The target is a DUF4268 domain-containing protein from Algoriphagus.

Target sequence: MAEESNYLDLDLWLDQDIIPRQNRLKAKFWEILAEVGNSFEPEKLQDIHSRSRGVKLSKGNDLLGYPYQVLDIIRDFDLTNGLNIRILNWFGHGLFLFVQIGKNNPKAPFQELSENKWVFDQSSSPWDYPEILLNNAFTNSPTVSDFEKSTFYQWHKCIQISGEKTTIEDEIMDELKKLIFLLS

Starting minibinder: MDYDKLSYEELQAEIAKLIAEGLDPKTVDPPKFDEVIDLNGSSKSSKELQQADQKQYMASLIKVVKGQ

Backbone model:
């Protein structure tokens, strides 16, 4: 509220429980994403997509006021023939799996993605997560017109996770393996 | 023109021309990252890693819009 905006939250500033808990949680998710990324050998990635440029792990501290972590697998951002698989961990909002597929990619499993509860992004940018995830700029039933209007083809799915670290890694890997099977 | 050989700054200039033609300016502004790690053992800096992926996307976007 207006009163809160004029005052510093000094109790939070000195909170010896919440602050270190959040830092440990960030570190644990970072380790999980690194372990997921490290499970992909370069040769396996090239079997999925010959132009793969490997795996990249990224983080930032402020996406609408929340920390976020991104794991990119494949990393071919060509709009015609590319493929990228992205995991977004957006603190406060959830864990999301994205696939960006080139318009002419012969491995594009658009029907199968829709049948497996993936949604087609209708945002103005592939990386505008507020538009996509908070303003629901997507459809579960894309039409020919939706594909014709889009400058990029991106799909996403929310990943449901349990809270136990080893189980979370397996839950992410299960979703990745399902996706990779659809791309084959 | 071979857009894959342009610098990051040259690609931004080409995108600015496309924005004047109605291209959505958000398509080239990815989230800011404070740390980037190449898990496949690259020694490139965080800036180089961020720029490499964005350069590929920008070059491809320009080609698609221009029908190349």
């Amino acid at each position: 509220m207006a009163e809160e905006s004029n005052y510093l939250d000094l109790d939070l500033w000195l909170d010896q429980d919440i602050i270190p808990r959040q830092n440990r949680l960030k570190a644990k998710f970072w380790e999980i994403l690194a372990e997921v990324g490290n499970s992909f050998e370069p040769e396996k990635l090239q079997d999925i997509h010959s132009r793969s440029r490997g795996v990249k792990l990224s983080k930032g501290n402020d996406l609408l006021g929340y920390p976020y972590q991104v794991l990119d697998i494949i990393r071919d951002f060509d709009l015609t023939n590319g493929l990228n698989i992205r995991i977004l961990n957006w603190f406060g909002h959830g864990l999301f799996l994205f696939v960006q597929i080139g318009k002419n990619n012969p491995k594009a499993p658009f029907q199968e993605l829709s049948e497996n509860k993936w949604v087609f992004d209708q945002s103005s940018s592939p990386w505008d997560y507020p538009e996509i995830l908070l303003n629901n700029a997507f459809t579960n039933s894309p039409t020919v017109s939706d594909f014709e209007k889009s400058t990029f083809y991106q799909w996403h799915k929310c990943i449901q996770i349990s809270g136990e670290k080893t189980t979370i890694e397996d839950e992410i890997m299960d979703e990745l393996k399902k996706l990779i099977f659809l791309l084959s | 023109m071979d857009y894959d050989k342009l610098s990051y700054e040259e690609l931004q200039a080409e995108i600015a021309k496309l924005i004047a033609e109605g291209l959505d300016p958000k398509t080239v502004d990815p989230p800011k990252f404070d740390e980037v790690i190449d898990l496949n053992g690259s020694s490139k800096s965080s800036k180089e890693l961020q720029q490499a992926d964005q350069k590929q996307y920008m070059a491809s976007l320009i080609k698609v819009v221009k029908g190349q």

Every structure and binding outcome here is a computed prediction, and none has been measured.

## Mutant 1

The starting design, the first baseline, receives p.Asp34Gln and p.Val36Trp in its strand and p.Leu39Phe in the following loop. Predicted binding is greatly reduced. In the baseline, binder Asp34 and Leu39 pair backbone to backbone with target Lys59 and Val55, respectively. Binder Val36 rests on target Lys56, and Leu39 nestles among target Gly37, Val55 and Leu57. The mutant cannot be placed reliably. Larger side chains may disrupt the strand pairing, though no single replacement can be blamed. None is kept.

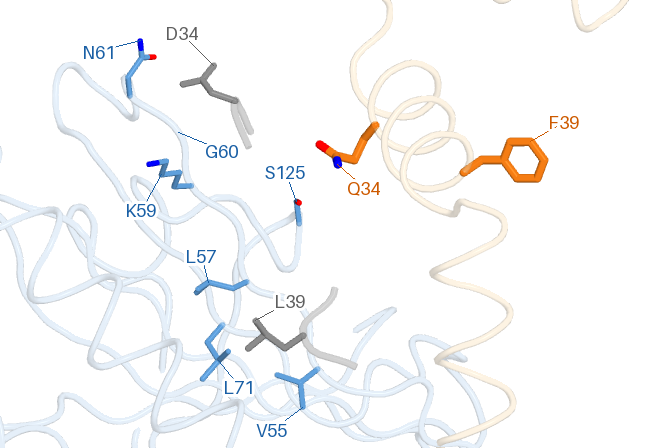
Replacements p.Leu39Phe and p.Asp34Gln, overlaid on the baseline pose near target Val55, Leu57, Lys59 and Asn61, with old side chains gray, new ones orange and target residues blue. In every panel, a dashed line is a polar contact in that particular model; the text goes by what most predictions agree on, which may be fewer bonds.

## Mutant 2

With p.Ser60Lys in its second helix, the binder is predicted to bind far more weakly. The serine lies against target Asp78 and Leu79, hydrogen bonding to the aspartate and to the leucine backbone. Lysine might seem a good partner for an acid, but it yields no dependable binding mode, probably because the space suits only a short side chain. Ser60 stays.

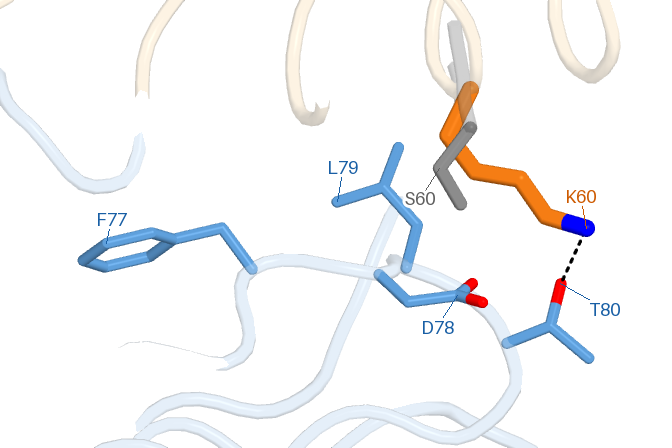
Replacement p.Ser60Lys beside target Phe77, Asp78, Leu79 and Thr80.

## Mutant 3

This mutant combines p.Lys26His and p.Asn40Leu in loops with p.Glu35Gln in the strand. Its predicted affinity is much lower. Binder Lys26 only grazes target Ser124 and Ser125, whereas Glu35 forms a salt bridge with target Lys59 and Asn40 hydrogen bonds to the backbone of target Val55. Losing the glutamate's charge is a plausible cause, but the replacements come together and the mutant's placement is uncertain. The baseline stands.

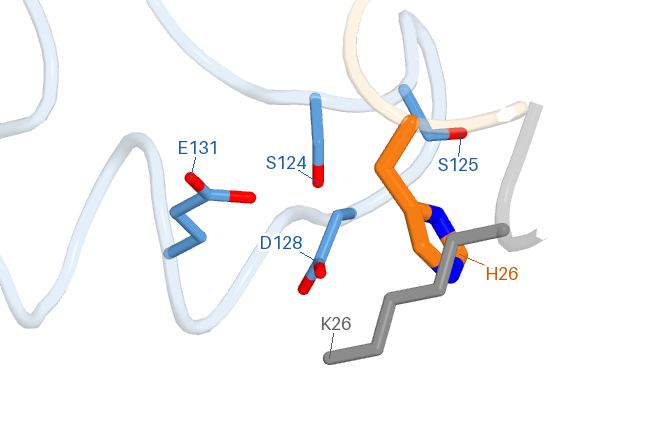
Replacement p.Lys26His, overlaid on the baseline pose near target Ser124, Ser125 and Asp128.

## Mutant 4

The replacement p.Asp53Tyr, in the second helix, is expected to hurt severely. The aspartate forms salt bridges with target Arg53, Lys56 and Arg75. Tyrosine brings a large neutral ring to this basic cluster, and no convincing complex emerges. Both lost charge and added bulk may contribute. The binder keeps Asp53.

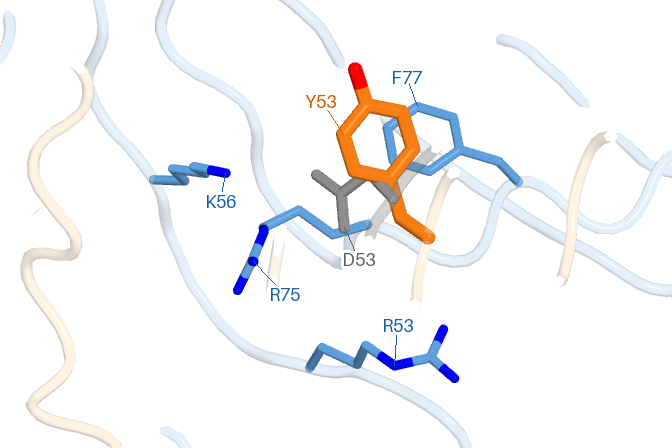
Replacement p.Asp53Tyr among target Arg53, Lys56, Arg75 and Phe77.

## Mutant 5

Carrying p.Glu35Trp alone, this mutant is expected to be a much weaker binder. The strand glutamate engages target Lys59 through backbone pairing, packing and a salt bridge. Tryptophan could in principle keep the backbone bond but cannot supply the charge, and the model settles on no trustworthy pose. As in mutant 3, the result is consistent with a need for an acid here. Glu35 is retained.

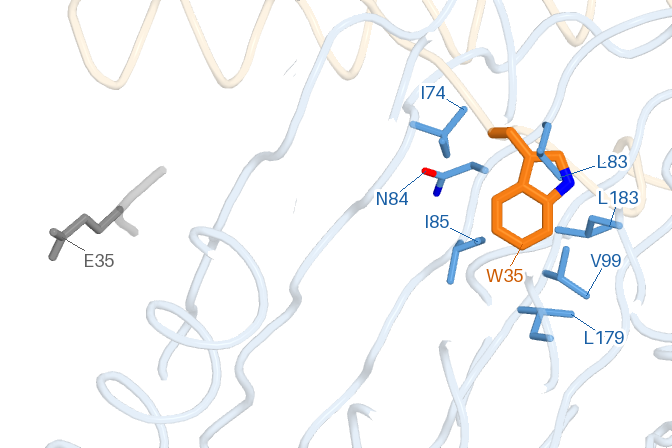
Replacement p.Glu35Trp, overlaid on the baseline pose, with target Ile74, Leu83, Asn84 and Ile85 among the residues drawn.

## Mutant 6

Just before the strand comes p.Phe33His, and predicted binding is improved. Phenylalanine contacts target Ser58, Lys59, Tyr68 and Val70. Histidine keeps only Ser58 and Tyr68 but adds a hydrogen bond to that tyrosine, which may compensate for the reduced packing in this background. Elsewhere, binder Asn40 loses its bond to target Val55, and binder Tyr57 leaves target Pro126. The mutant becomes the baseline.

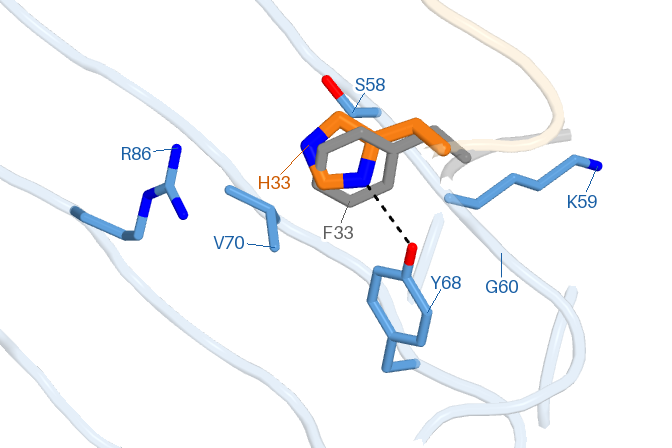
Replacement p.Phe33His near target Ser58, Lys59, Tyr68 and Val70.

## Mutant 7

Predicted binding is essentially unchanged by p.Ala52Glu in the second helix. Alanine scarcely reaches target Arg53, while glutamate forms salt bridges with target Arg53 and Arg75. The cost of pulling charged groups out of water and fixing a flexible side chain may offset the attraction. The baseline keeps Ala52.

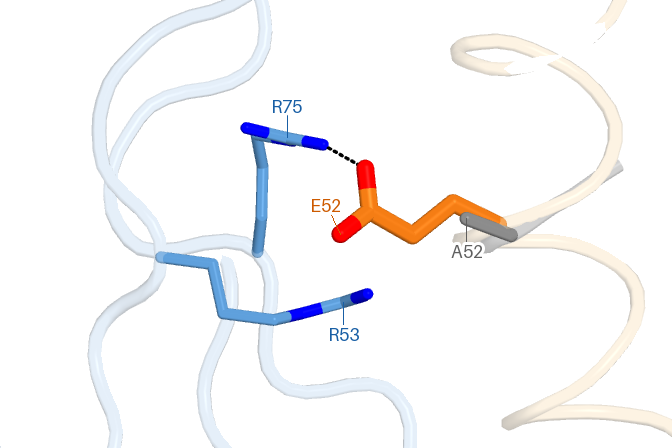
Replacement p.Ala52Glu with target Arg53 and Arg75.

## Mutant 8

With p.Ser60Arg, predicted affinity is far lower. Arginine replaces the small hydroxyl-bearing residue that bonds to target Asp78 and the Leu79 backbone, and the binder has no well-defined position on the target. Lysine behaves the same way, suggesting that a long basic side chain does not fit here despite the nearby acid. The replacement is dropped.

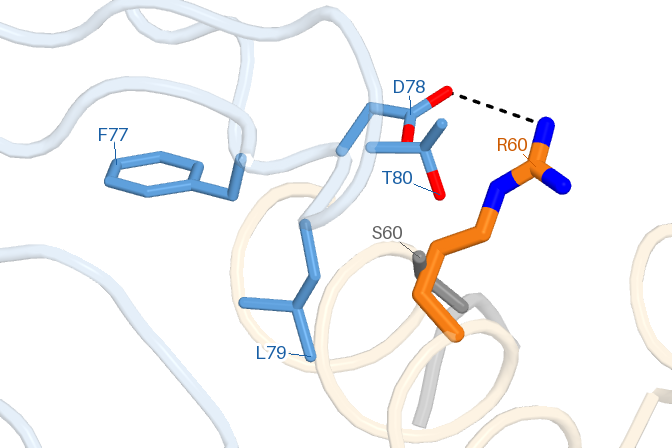
Replacement p.Ser60Arg beside target Phe77, Asp78, Leu79 and Thr80.

## Mutant 9

The loop replacement p.Asn40Asp is expected neither to help nor to hurt. In this baseline, the asparagine hydrogen bonds to the backbone of target Arg53 and leans on target Gly54. Aspartate gives up those contacts and only brushes target Val55, so they appear to contribute little. The baseline does not change.

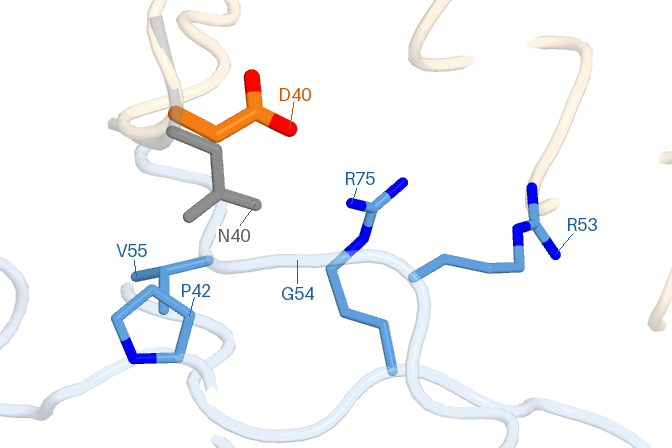
Replacement p.Asn40Asp near target Pro42, Arg53, Gly54 and Val55.

## Mutant 10

The binder with p.Tyr57Val in its second helix is predicted to bind more weakly. Tyrosine spans target Phe77, Leu79 and Trp127, while valine retains the aromatic partners but loses Leu79. A ring probably covers this hydrophobic patch better, and beta-branched valine is also less comfortable in a helix. Tyr57 remains in the baseline.

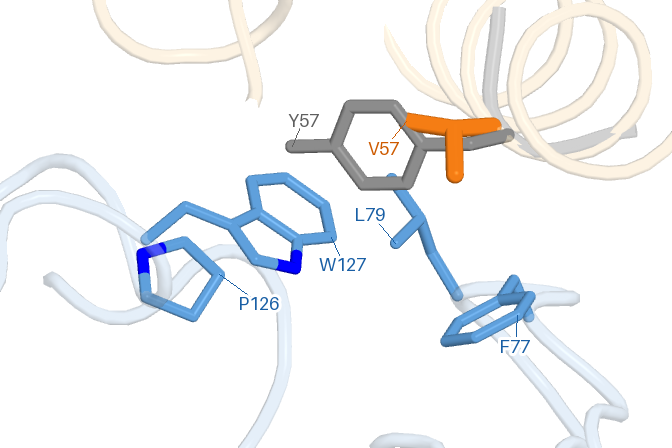
Replacement p.Tyr57Val with target Phe77, Leu79, Pro126 and Trp127.

## Mutant 11

In the loop before the strand, p.Pro30Phe is expected to help. Both proline and phenylalanine sit against target Trp127, so no new partner explains the gain. The broader aromatic ring may simply cover more of the indole surface. Phe30 joins the baseline.

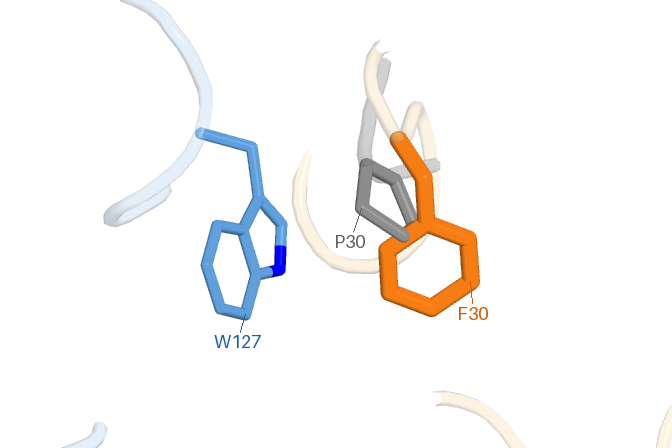
Replacement p.Pro30Phe next to target Trp127.

## Mutant 12

Here p.Thr27Leu in the loop accompanies p.Ala52Glu in the second helix, and predicted affinity is higher. Binder Leu27 preserves the backbone hydrogen bond to target Trp127 and adds packing against target Ser125. Binder Glu52 forms a salt bridge with target Arg75. The neutral result of mutant 7 hints that leucine matters, but that baseline differs and leucine is not tested alone. Both replacements are carried forward.

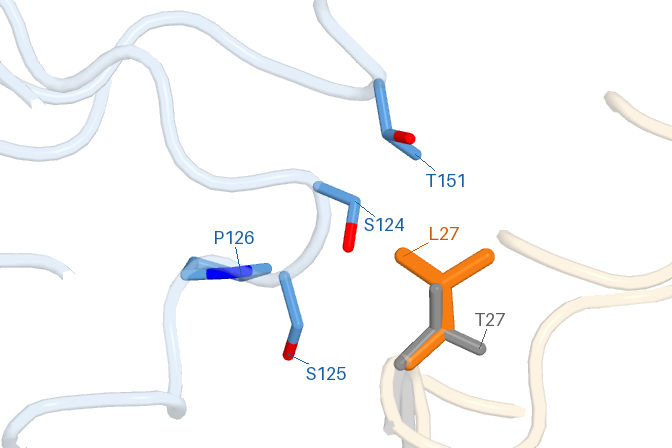
Replacement p.Thr27Leu near target Ser124, Ser125, Pro126 and Thr151.

## Mutant 13

With p.Asp53Asn, predicted binding is reduced. Asparagine still rests on target Phe77, but the salt bridges with target Arg53, Lys56 and Arg75 give way to a hydrogen bond with Arg75. Since the size hardly changes, the negative charge appears valuable in itself, even with target Asp72 close by. The milder loss than with tyrosine suggests that size matters too. Binder Asp53 stays.

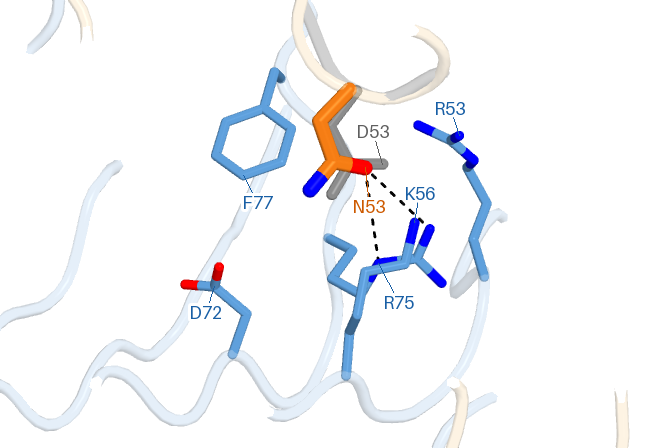
Replacement p.Asp53Asn among target Arg53, Lys56, Asp72, Arg75 and Phe77.

## Mutant 14

Combining the reversion p.His33Phe with p.Asn40His and p.Tyr57Phe gives a design predicted to bind more tightly. Binder Phe33 trades the hydrogen bond to target Tyr68 for renewed contact with target Lys59 and Val70. Where Asn40 only skims the surface, binder His40 bonds to the backbone of target Phe40 and settles against target Pro42 and Val55.

Binder Phe57 keeps target Leu79 and Trp127 and gains Phe77, while losing the tyrosine's contact with target Phe152 and its hydrogen bond to Trp127. Elsewhere, binder Leu39 gains target Ala34, and binder Asp34 loses target Gly60. The gain belongs to the combination and does not show that the reversion helps, since histidine is favored in mutant 6. All three replacements enter the baseline.

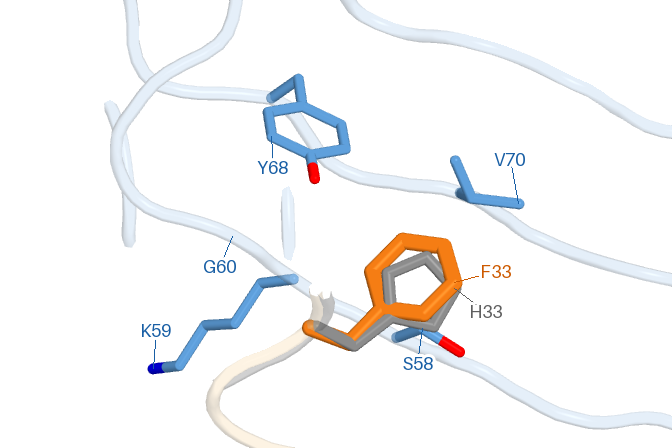
Replacement p.His33Phe near target Ser58, Lys59, Tyr68 and Val70.

## Mutant 15

The loop replacement p.Asp29Asn leaves predicted affinity about level. Either residue makes only glancing contact with target Trp127, so this charge seems unimportant to the interface. Binder Leu39 loses its contact with target Ala34 at no evident cost. The baseline keeps Asp29.

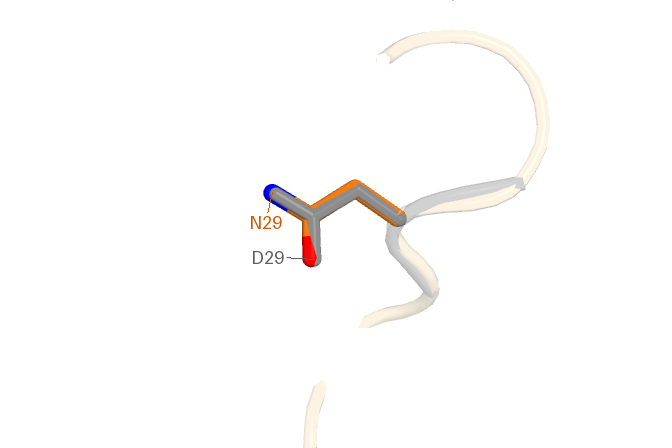
Replacement p.Asp29Asn, with no target residue close enough to be drawn.

## Mutant 16

With p.Val64Gly, late in the second helix, predicted binding is about the same. Valine touches target Leu79, while glycine makes no lasting contact. Binder Phe57, Ser60 and Leu61 also contact that leucine in the baseline, which may make the valine dispensable. The replacement is not adopted.

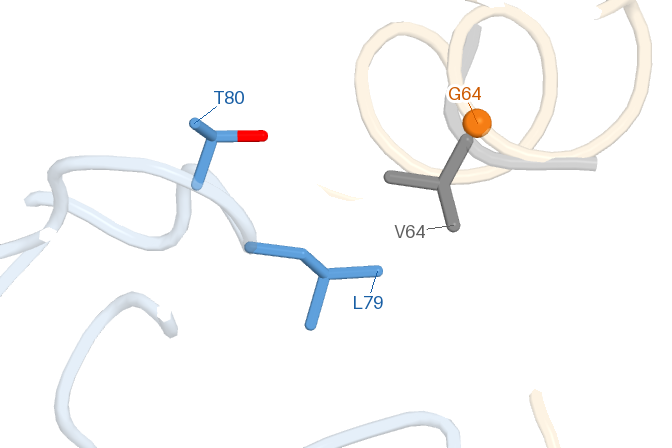
Replacement p.Val64Gly near target Leu79 and Thr80.

## The overall best design

Mutant 14 ranks highest and is expected to be a much stronger binder than the start. It carries p.Thr27Leu, p.Pro30Phe, p.Asn40His, p.Ala52Glu and p.Tyr57Phe, with position 33 back to phenylalanine.

Final sequence: MDYDKLSYEELQAEIAKLIAEGLDPKLVDFPKFDEVIDLHGSSKSSKELQQEDQKQFMASLIKVVKGQ

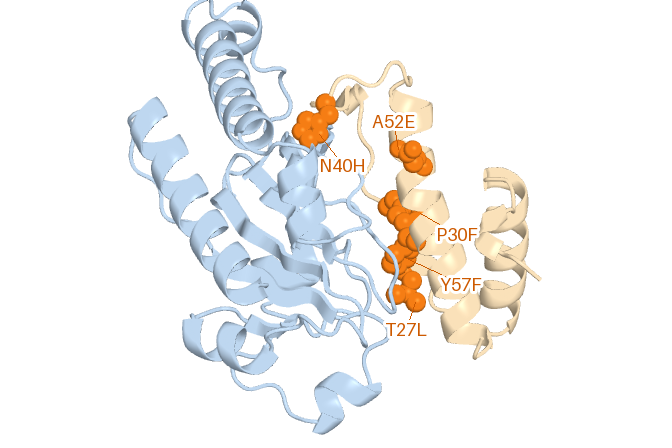
The whole final complex, with the target pale blue, the binder pale orange and side chains that differ from the start as orange spheres.

## What this target wants

The predictions favor a binder whose residues 34 to 39 pair with the target strand at Val55, Leu57 and Lys59. Along it, they favor an acid at binder position 35 facing target Lys59, and the best design retains aliphatic Val36, Ile37 and Leu39. On the second helix, they favor a compact acid at 53 for target Arg53, Lys56 and Arg75, a small hydrogen-bonding residue at 60 for target Asp78 and Leu79, and an aromatic ring at 57 for target Phe77, Leu79 and Trp127.

In the binder loops, the models prefer phenylalanine to proline at 30, against target Trp127, and accept histidine or phenylalanine at 33, beside target Tyr68. Binder Leu27, His40 and Glu52 are favored only as parts of combinations, while positions 29 and 64 tolerate the replacements tried.

The predictions argue against removing the acid at binder position 35 or 53, placing a long basic residue at 60, shrinking 57 to valine, or enlarging 34, 36 and 39 together.